Researcher: The target is gluconolactonase from Zymomonas mobilis: NGSTIGKITKFSPRLDAILDVSTPIEVIASDIQWSEGPVWVKNGNFLLFSDPPANIMRKWTPDAGVSIFLKPSGHAEPIPAGQFREPGSNGMKVGPDGKIWVADSGTRAIMKVDPVTRQRSVVVDNYKGKRFNSPNDLFFSKSGAVYFTDPPYGLTNLDESDIKEMNYNGVFRLSPDGRLDLIEAGLSRPNGLALSPDETKLYVSNSDRASPNIWVYSLDSNGLPTSRTLLRNFRKEYFDQGLAGLPDGMNIDKQGNLFASAPGGIYIFAPDGECLGLISGNPGQPLSNCCFGEKGQTLFISASHNVVRVRTKTFG

The starting binder is a nanobody: QVQLQESGGGLVQPGSSLRLSCAASGFTFSSYWMHWVRQAPGKGPEWVSSISYSGSSTNYATSVKGRFSISRDNPSKTLYLQMNSLRPEDSAVYYCARESGYDWFESGSYTFDYRGQGTQVTVSS

Computed backbone of the complex, before any changes:
């Protein structure tokens, strides 16, 4: 595929260690209804990504291009009338078991998918007897714990959904032994998240235009938050500059540089919080999430109707 | 100047077919998802159908699925809507629209930066 989009903007010379601003943002998939939640499956060398409004999980390889991996990816058809805005899967990660773990907005669960048989099973679908809203994204610790977010985006009427059982939109931690902790209940729209490589920090985006923030939580030795600080507020970018998107998906490289979706594209933050650069789509084109893949030096980005890739000097 | 010009509407009987066309100019047509939107008197706009850059992906409102077919011809910069088995409730002004975005976080609806003047479709016995 020869077409490219967007541009890369350097804010600090420290970006030069991460990527070259002249590197093309290469289109690898087109004609996607809405791309989200990319994940690289190392065992088999392919990309998966979600198309939540289409209720499809799609697969990409260089040789075959895009194909359907799973349909439905989320809620079983037929979809109950009036209950779901987004019936499909969203964020995905390869778990410690080698299966694809899925923040499944339509099924209202964390699900897992066997990459060979494509069989789906429930990991967890409730907290203290109440169903999740519509999980959106997830991130594993090295020990196999999974952090995930539970905003209402899959549900018709969002917070006012007739089927919503929780009066909050949570961030959760599921330990390897099955203990489920509600670690944050106060965010209006928790969305993307990532752990620093030393796992002392948890980054969480809030996709609310009134509070378009990326938060940094300090974690104790049990992986639980002890405090939080604001990494960045994006009100100026959203309201004053009219840039597409809200704080959304994110990922992290081995050096601890955060690659985070927000109005304008994927922002790159150093571990000390300095903003180093920005990967942008075309005007009006949001970049919603990203993952590292191939040999760790390719950043795959969900870019609305496209999936794109950028070569990096850093390793994910 | 972005311009979209719809044509092909008319007065027809229930069960009839019509084919709407939309001539596009002033922009790179093949770089945009395109949509049909309709508006009946006294009602808000209703999204009808969408089509991807190449035409390989299409979507339809449940009220028209199976009866309407969207297509495009990128060399001639033309969008089409084939409407079969027309019903009185399909009566509306039909607009072609250029997608500017998708408000995933709030309304869950497509946004459009340009639309044409519209073409009237009236289905009456």

How does it sit?

Modeller: All structures and binding effects here are inferred by computation, not observed. Numbering runs sequentially along each chain, with no antibody scheme. The binder's CDR2 loop hydrogen-bonds to target D31, while W33 in CDR1 lies against target D31, I32, Q33 and H305. In CDR3, Y102 rests on target W34, W104 meets target R85, E86 and Y153, and F105 nestles among target Y153, S207, G245, L246 and D248. This is our first template, meaning the best design so far.

Researcher: Does S52R with D103E weaken or strengthen binding?

Modeller: It greatly weakens predicted binding. S52 hydrogen-bonds to target D31 in the template, while D103 only grazes the target. Arginine may be too bulky for the serine's place, but no reliable pose emerges to show it.

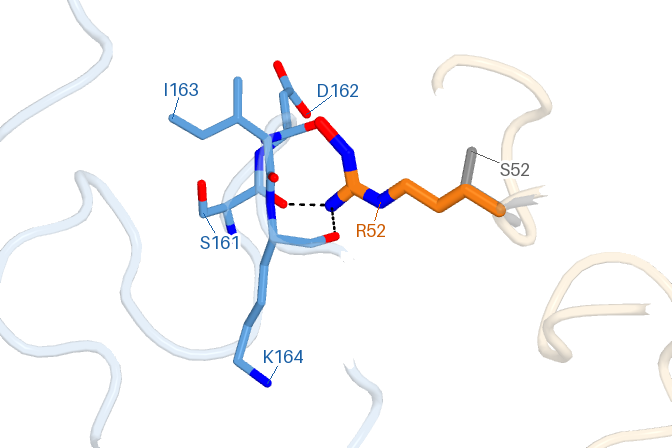
S52R near target D162 and I163, with the old binder overlaid on the new pose, the old side chain gray, the new orange and target residues blue. These views use one predicted model apiece and draw its polar contacts as dashes; a bond that most other predictions lack is treated as absent in the text.

Researcher: Where does W33S with G108D stand relative to the template?

Modeller: Far behind in predicted binding. Serine plausibly cannot replace tryptophan's broad contact around target Q33 and H305. However, G108, which skims target R85, changes too, and the new pose is uncertain.

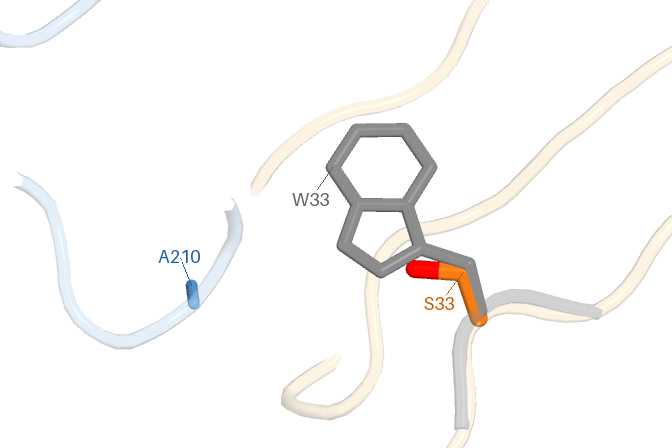
W33S near target A210, with the old binder overlaid on the new pose.

Researcher: True or false: S50T with S57T strengthens binding.

Modeller: True, predicted binding improves slightly, and this becomes the template. T57 hydrogen-bonds to the backbone of target D31, a residue that serine only brushes. Position 50 makes no lasting contact either way.

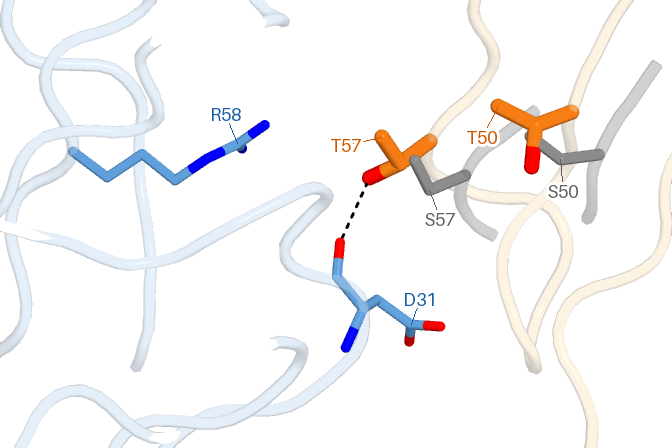
S57T and S50T with target D31 and R58.

Researcher: In what direction, if any, do E99N, Y102W, E106Q and G108W move binding?

Modeller: Sharply downward, by prediction. In the template these CDR3 residues meet target H305, W34, E86 and R209, and skim R85. Two new tryptophans might crowd the loop, but the model cannot place this design reliably.

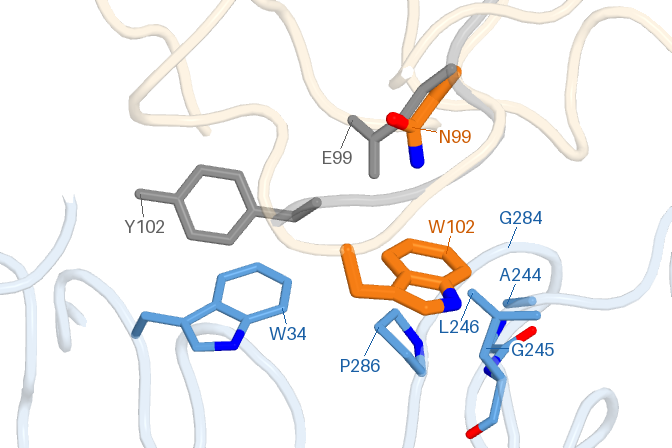
Y102W and E99N near target W34 and L246, with the old binder overlaid on the new pose.

Researcher: Do W33L, Y102M, F105M and Y110S weaken or strengthen binding?

Modeller: They weaken modelled binding severely. Four aromatic rings go, three of them seated on target residues including H305, W34 and Y153. Losing those flat surfaces probably matters, though no dependable pose remains.

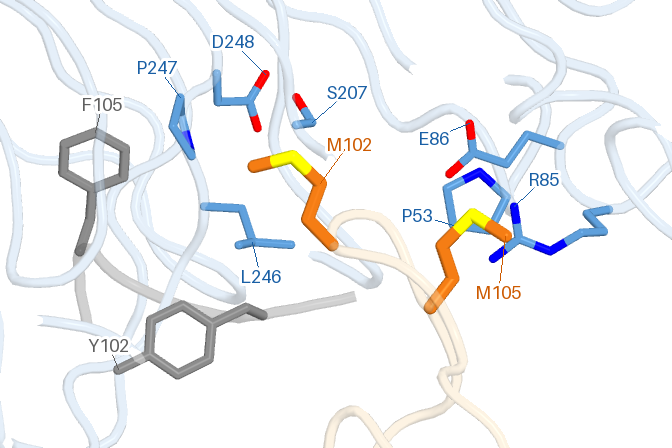
F105M and Y102M near target E86 and L246, with the old binder overlaid on the new pose.

Researcher: Where does a design with T50S, T57S, W104R and T111Y stand?

Modeller: Ahead in predicted binding, so it becomes the template, with both serines restored. W104 lies against target E86 and Y153; arginine instead rests on target W34 and forms salt bridges with E36 and E86. Positive charge seems to suit this acidic patch, though the substitution is not tested alone. Position 57 loses its hydrogen bond, and positions 50 and 111 make no stable contact.

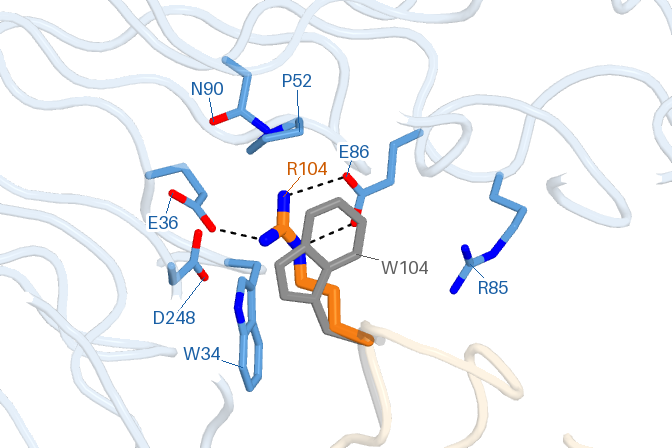
W104R with target W34, E36, R85 and E86.

Researcher: True or false: Y53L, R104T and F105Q strengthen binding.

Modeller: False; predicted binding gets much weaker. Gone are the ring against target D31 and H305, the charge pairing with target E36 and E86, and the ring beside target Y153. Any could matter, and the resulting pose is unreliable.

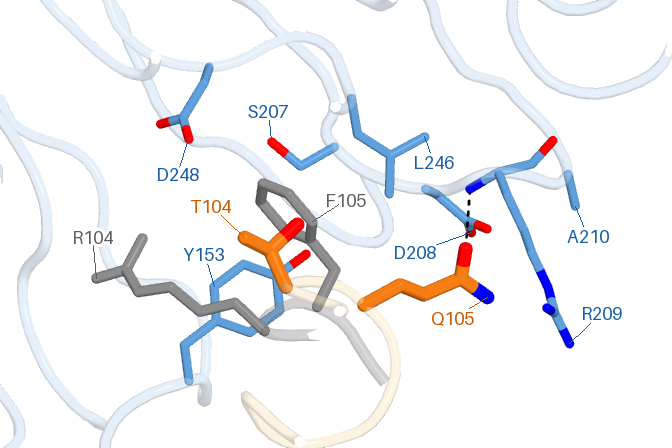
F105Q and R104T with target Y153, S207 and D248.

Researcher: Which way, if any, do S57T, F105Y and S109D move binding?

Modeller: Predicted binding stays about level, and the template is unchanged. Y105 keeps phenylalanine's contacts and adds a hydrogen bond to target D248, T57 bonds to target D31's backbone, and D109 finds no partner. The added bonds bring no evident gain, perhaps because they replace bonds to water.

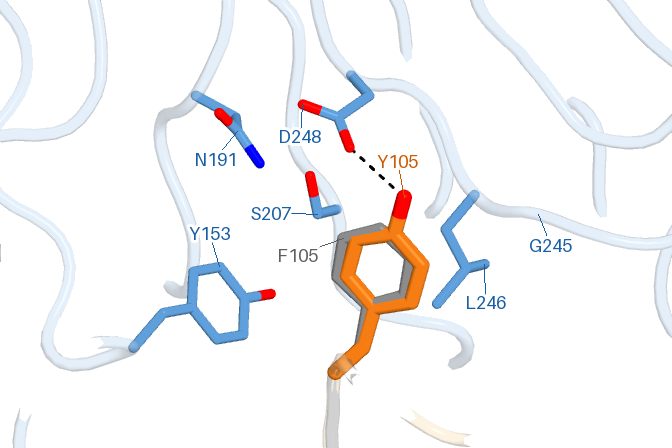
F105Y with target Y153, L246 and D248.

Researcher: Do S31N, F105Y and S107E weaken or strengthen binding?

Modeller: Neither; predicted binding is about steady, so the template stays. N31 gains a hydrogen bond to target N1, and position 107 still grazes target R85. Y105 bonds to target D248 but leaves Y153 and S207, while binder R104 loses its bridge to target E36. Gains and losses may cancel.

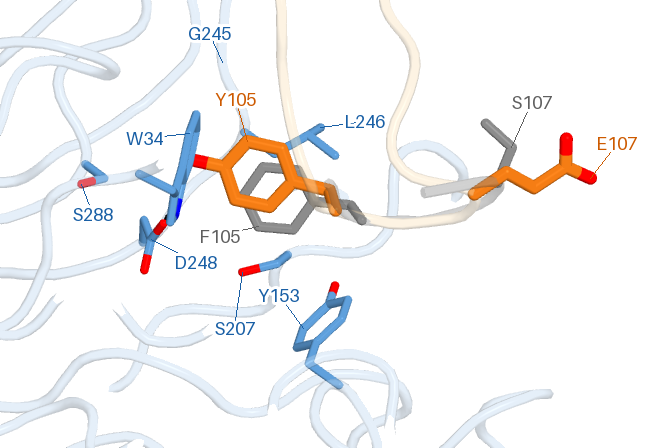
F105Y and S107E with target G245, L246 and D248.

Researcher: Where do S50V, S107E and S109D leave the design?

Modeller: Behind the template in predicted binding. V50 only just reaches target Q33, E107's backbone bonds to target R85, and D109 stays unengaged. Binder Y53 trades its bond to target D31 for one to target S30, and both Y53 and E99 lose packing against target H305, which may outweigh the gains.

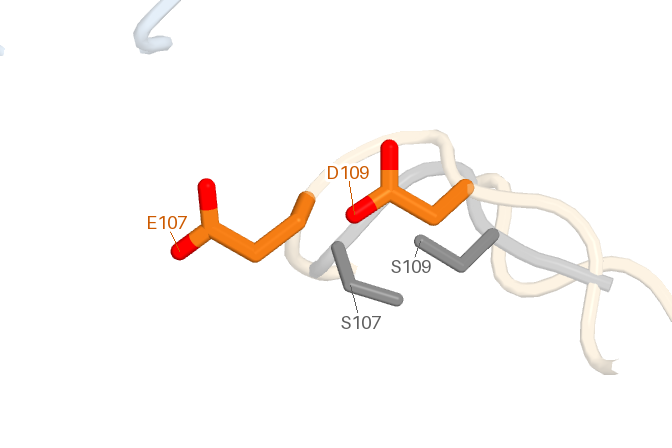
S107E and S109D, with no target residue close enough to draw.

Researcher: True or false: S31N, S50I and F105Y strengthen binding.

Modeller: True, predicted binding improves greatly, and all three enter the template. I50 settles against target Q33, which serine does not hold, Y105 bonds to target D248, and N31 has no lasting contact. Binder N59 gains hydrogen bonds to target Q33 and P53, and framework K65 pairs with target E77. Since S31N and F105Y give no gain alongside S107E, isoleucine's nonpolar reach is a likely contributor, although no design isolates it.

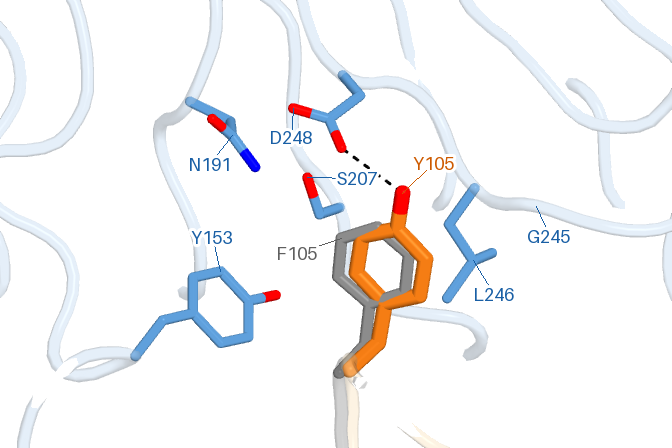
F105Y with target Y153, S207 and D248.

Researcher: In what direction, if any, do N31S, Y102R and Y111T move binding?

Modeller: Steeply downward in the prediction. Position 102 leaves target W34 and bonds to the backbone of target Y238, while binder R104 ends up near the like-charged target R85. Losing the ring may displace the loop, though the two reversions, neither in steady contact, could contribute.

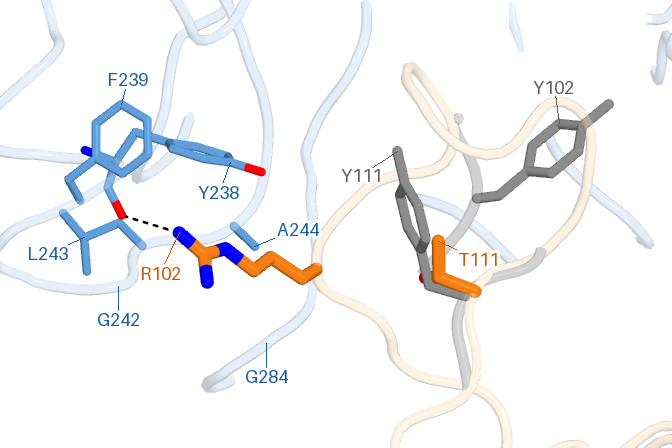
Y102R and Y111T near target Y238 and F239, with the old binder overlaid on the new pose.

Researcher: Does S54T with S57T weaken or strengthen binding?

Modeller: Neither, as modelled, so the template stays. Both threonines keep the hydrogen bonds that the serines now make to target D31, suggesting either small hydroxyl residue serves. T54 adds packing there and T57 bonds to target R58, but binder K65 loses target E77.

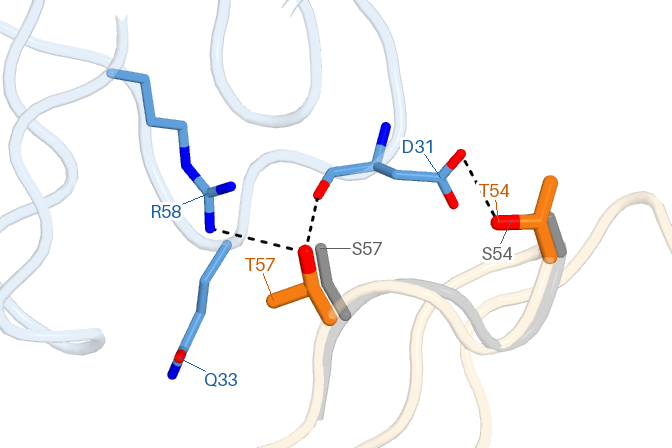
S57T and S54T with target D31, Q33 and R58.

Researcher: Where does I50V with T62Y stand against the template?

Modeller: Behind in predicted binding. Framework Y62 leans more fully on target I79 than threonine does, but the shorter valine nearly loses target Q33, and binder Y53's backbone lets go of target D31. Those losses may dominate.

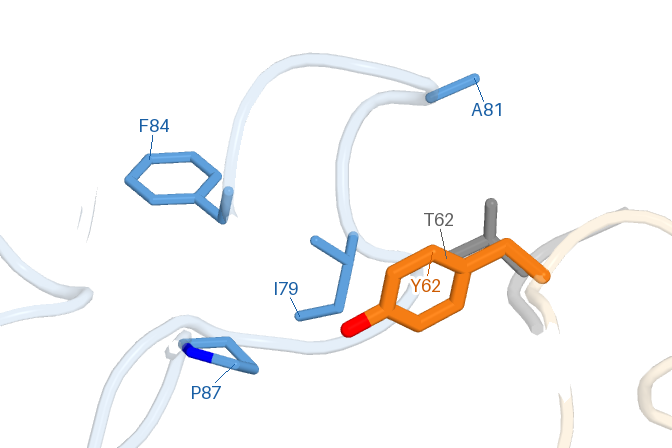
T62Y with target I79 and A81.

Researcher: True or false: Y53R strengthens binding.

Modeller: True, predicted binding improves slightly, and R53 joins the template. Both residues bond to target D31 through their backbone, so the contacts do not explain the gain. Attraction to that aspartate's negative charge is one possibility.

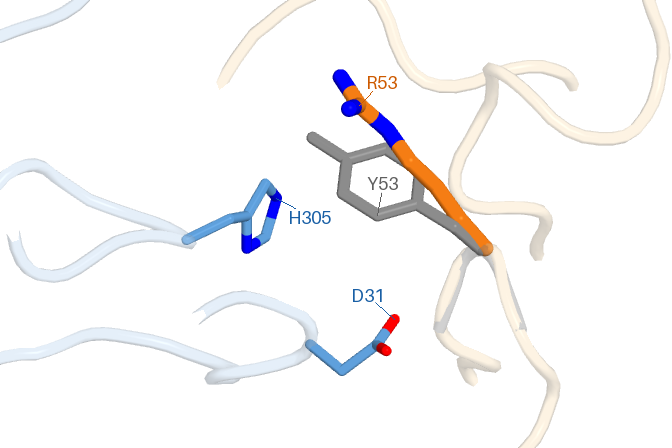
Y53R with target D31 and H305.

Researcher: Which way, if any, do I50V, R53Y and S57D move binding?

Modeller: Far downward, by prediction. D57 gives up the bond to target D31 and pairs with target R58, but sits near target D51, where repulsion is likely. V50 again loosens contact with target Q33. Y53 lies against target D31 and H305, apparently without compensating.

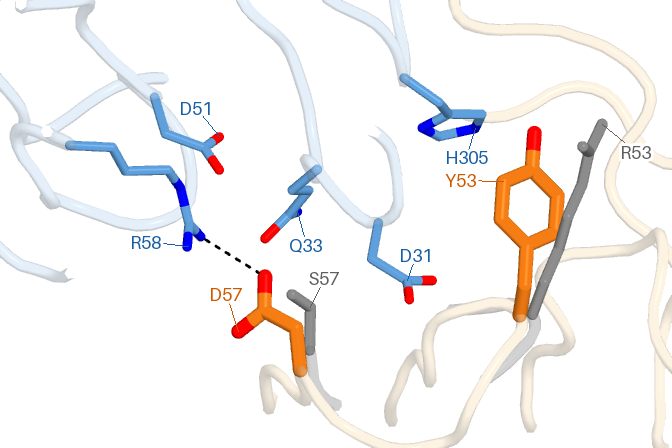
S57D and R53Y with target D31, D51, R58 and H305.

Researcher: Does R104L weaken or strengthen binding?

Modeller: It weakens predicted binding greatly. Leucine keeps the packing against target W34 and the backbone bond to target R85, but cannot form salt bridges with target E36 and E86. CDR2 also loses backbone bonds to target D31. As a lone substitution, this points to the value of arginine's charge.

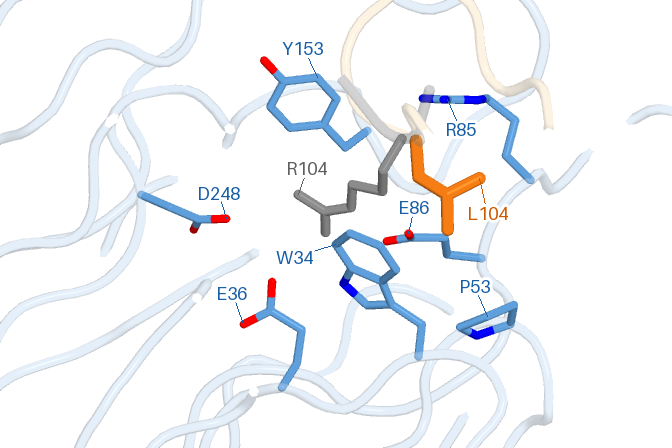
R104L with target W34, E36, R85 and E86.

Researcher: Which design is best overall?

Modeller: The one carrying S31N, S50I, Y53R, W104R, F105Y and T111Y, predicted to bind far better than the start, with a confidently modelled interface: QVQLQESGGGLVQPGSSLRLSCAASGFTFSNYWMHWVRQAPGKGPEWVSIISRSGSSTNYATSVKGRFSISRDNPSKTLYLQMNSLRPEDSAVYYCARESGYDRYESGSYYFDYRGQGTQVTVSS

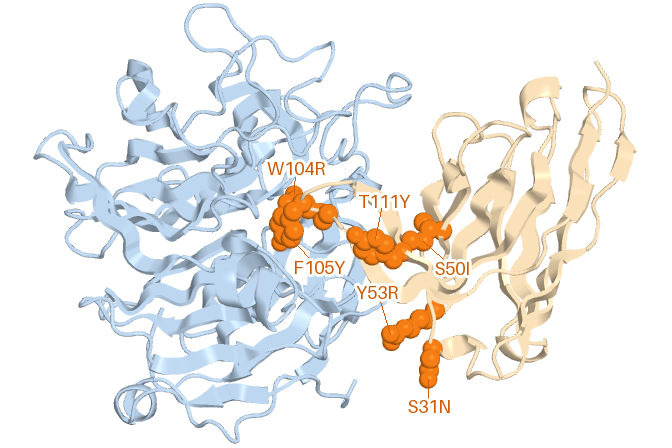
The final complex, with the target pale blue, the binder pale orange and side chains that differ from the start as orange spheres.

Researcher: What does this target want from a binder?

Modeller: The predictions favor a long, positive side chain at binder position 104, reaching target E36 and E86. They also favor keeping aromatic rings: W33 against target Q33 and H305, Y102 on target W34, and tyrosine or phenylalanine at 105 beside target Y153 and L246. In CDR2, they favor isoleucine at 50 against target Q33, small hydroxyl residues at 52, 54 and 57 around target D31, and, slightly, arginine at 53.

Designs are predicted to fare worse when they strip those rings, neutralize 104, use valine at 50, put arginine at 52 or place an acid at 57 near target D51. Only positions 53 and 104 are tested alone, so the other preferences are inferred from combined substitutions.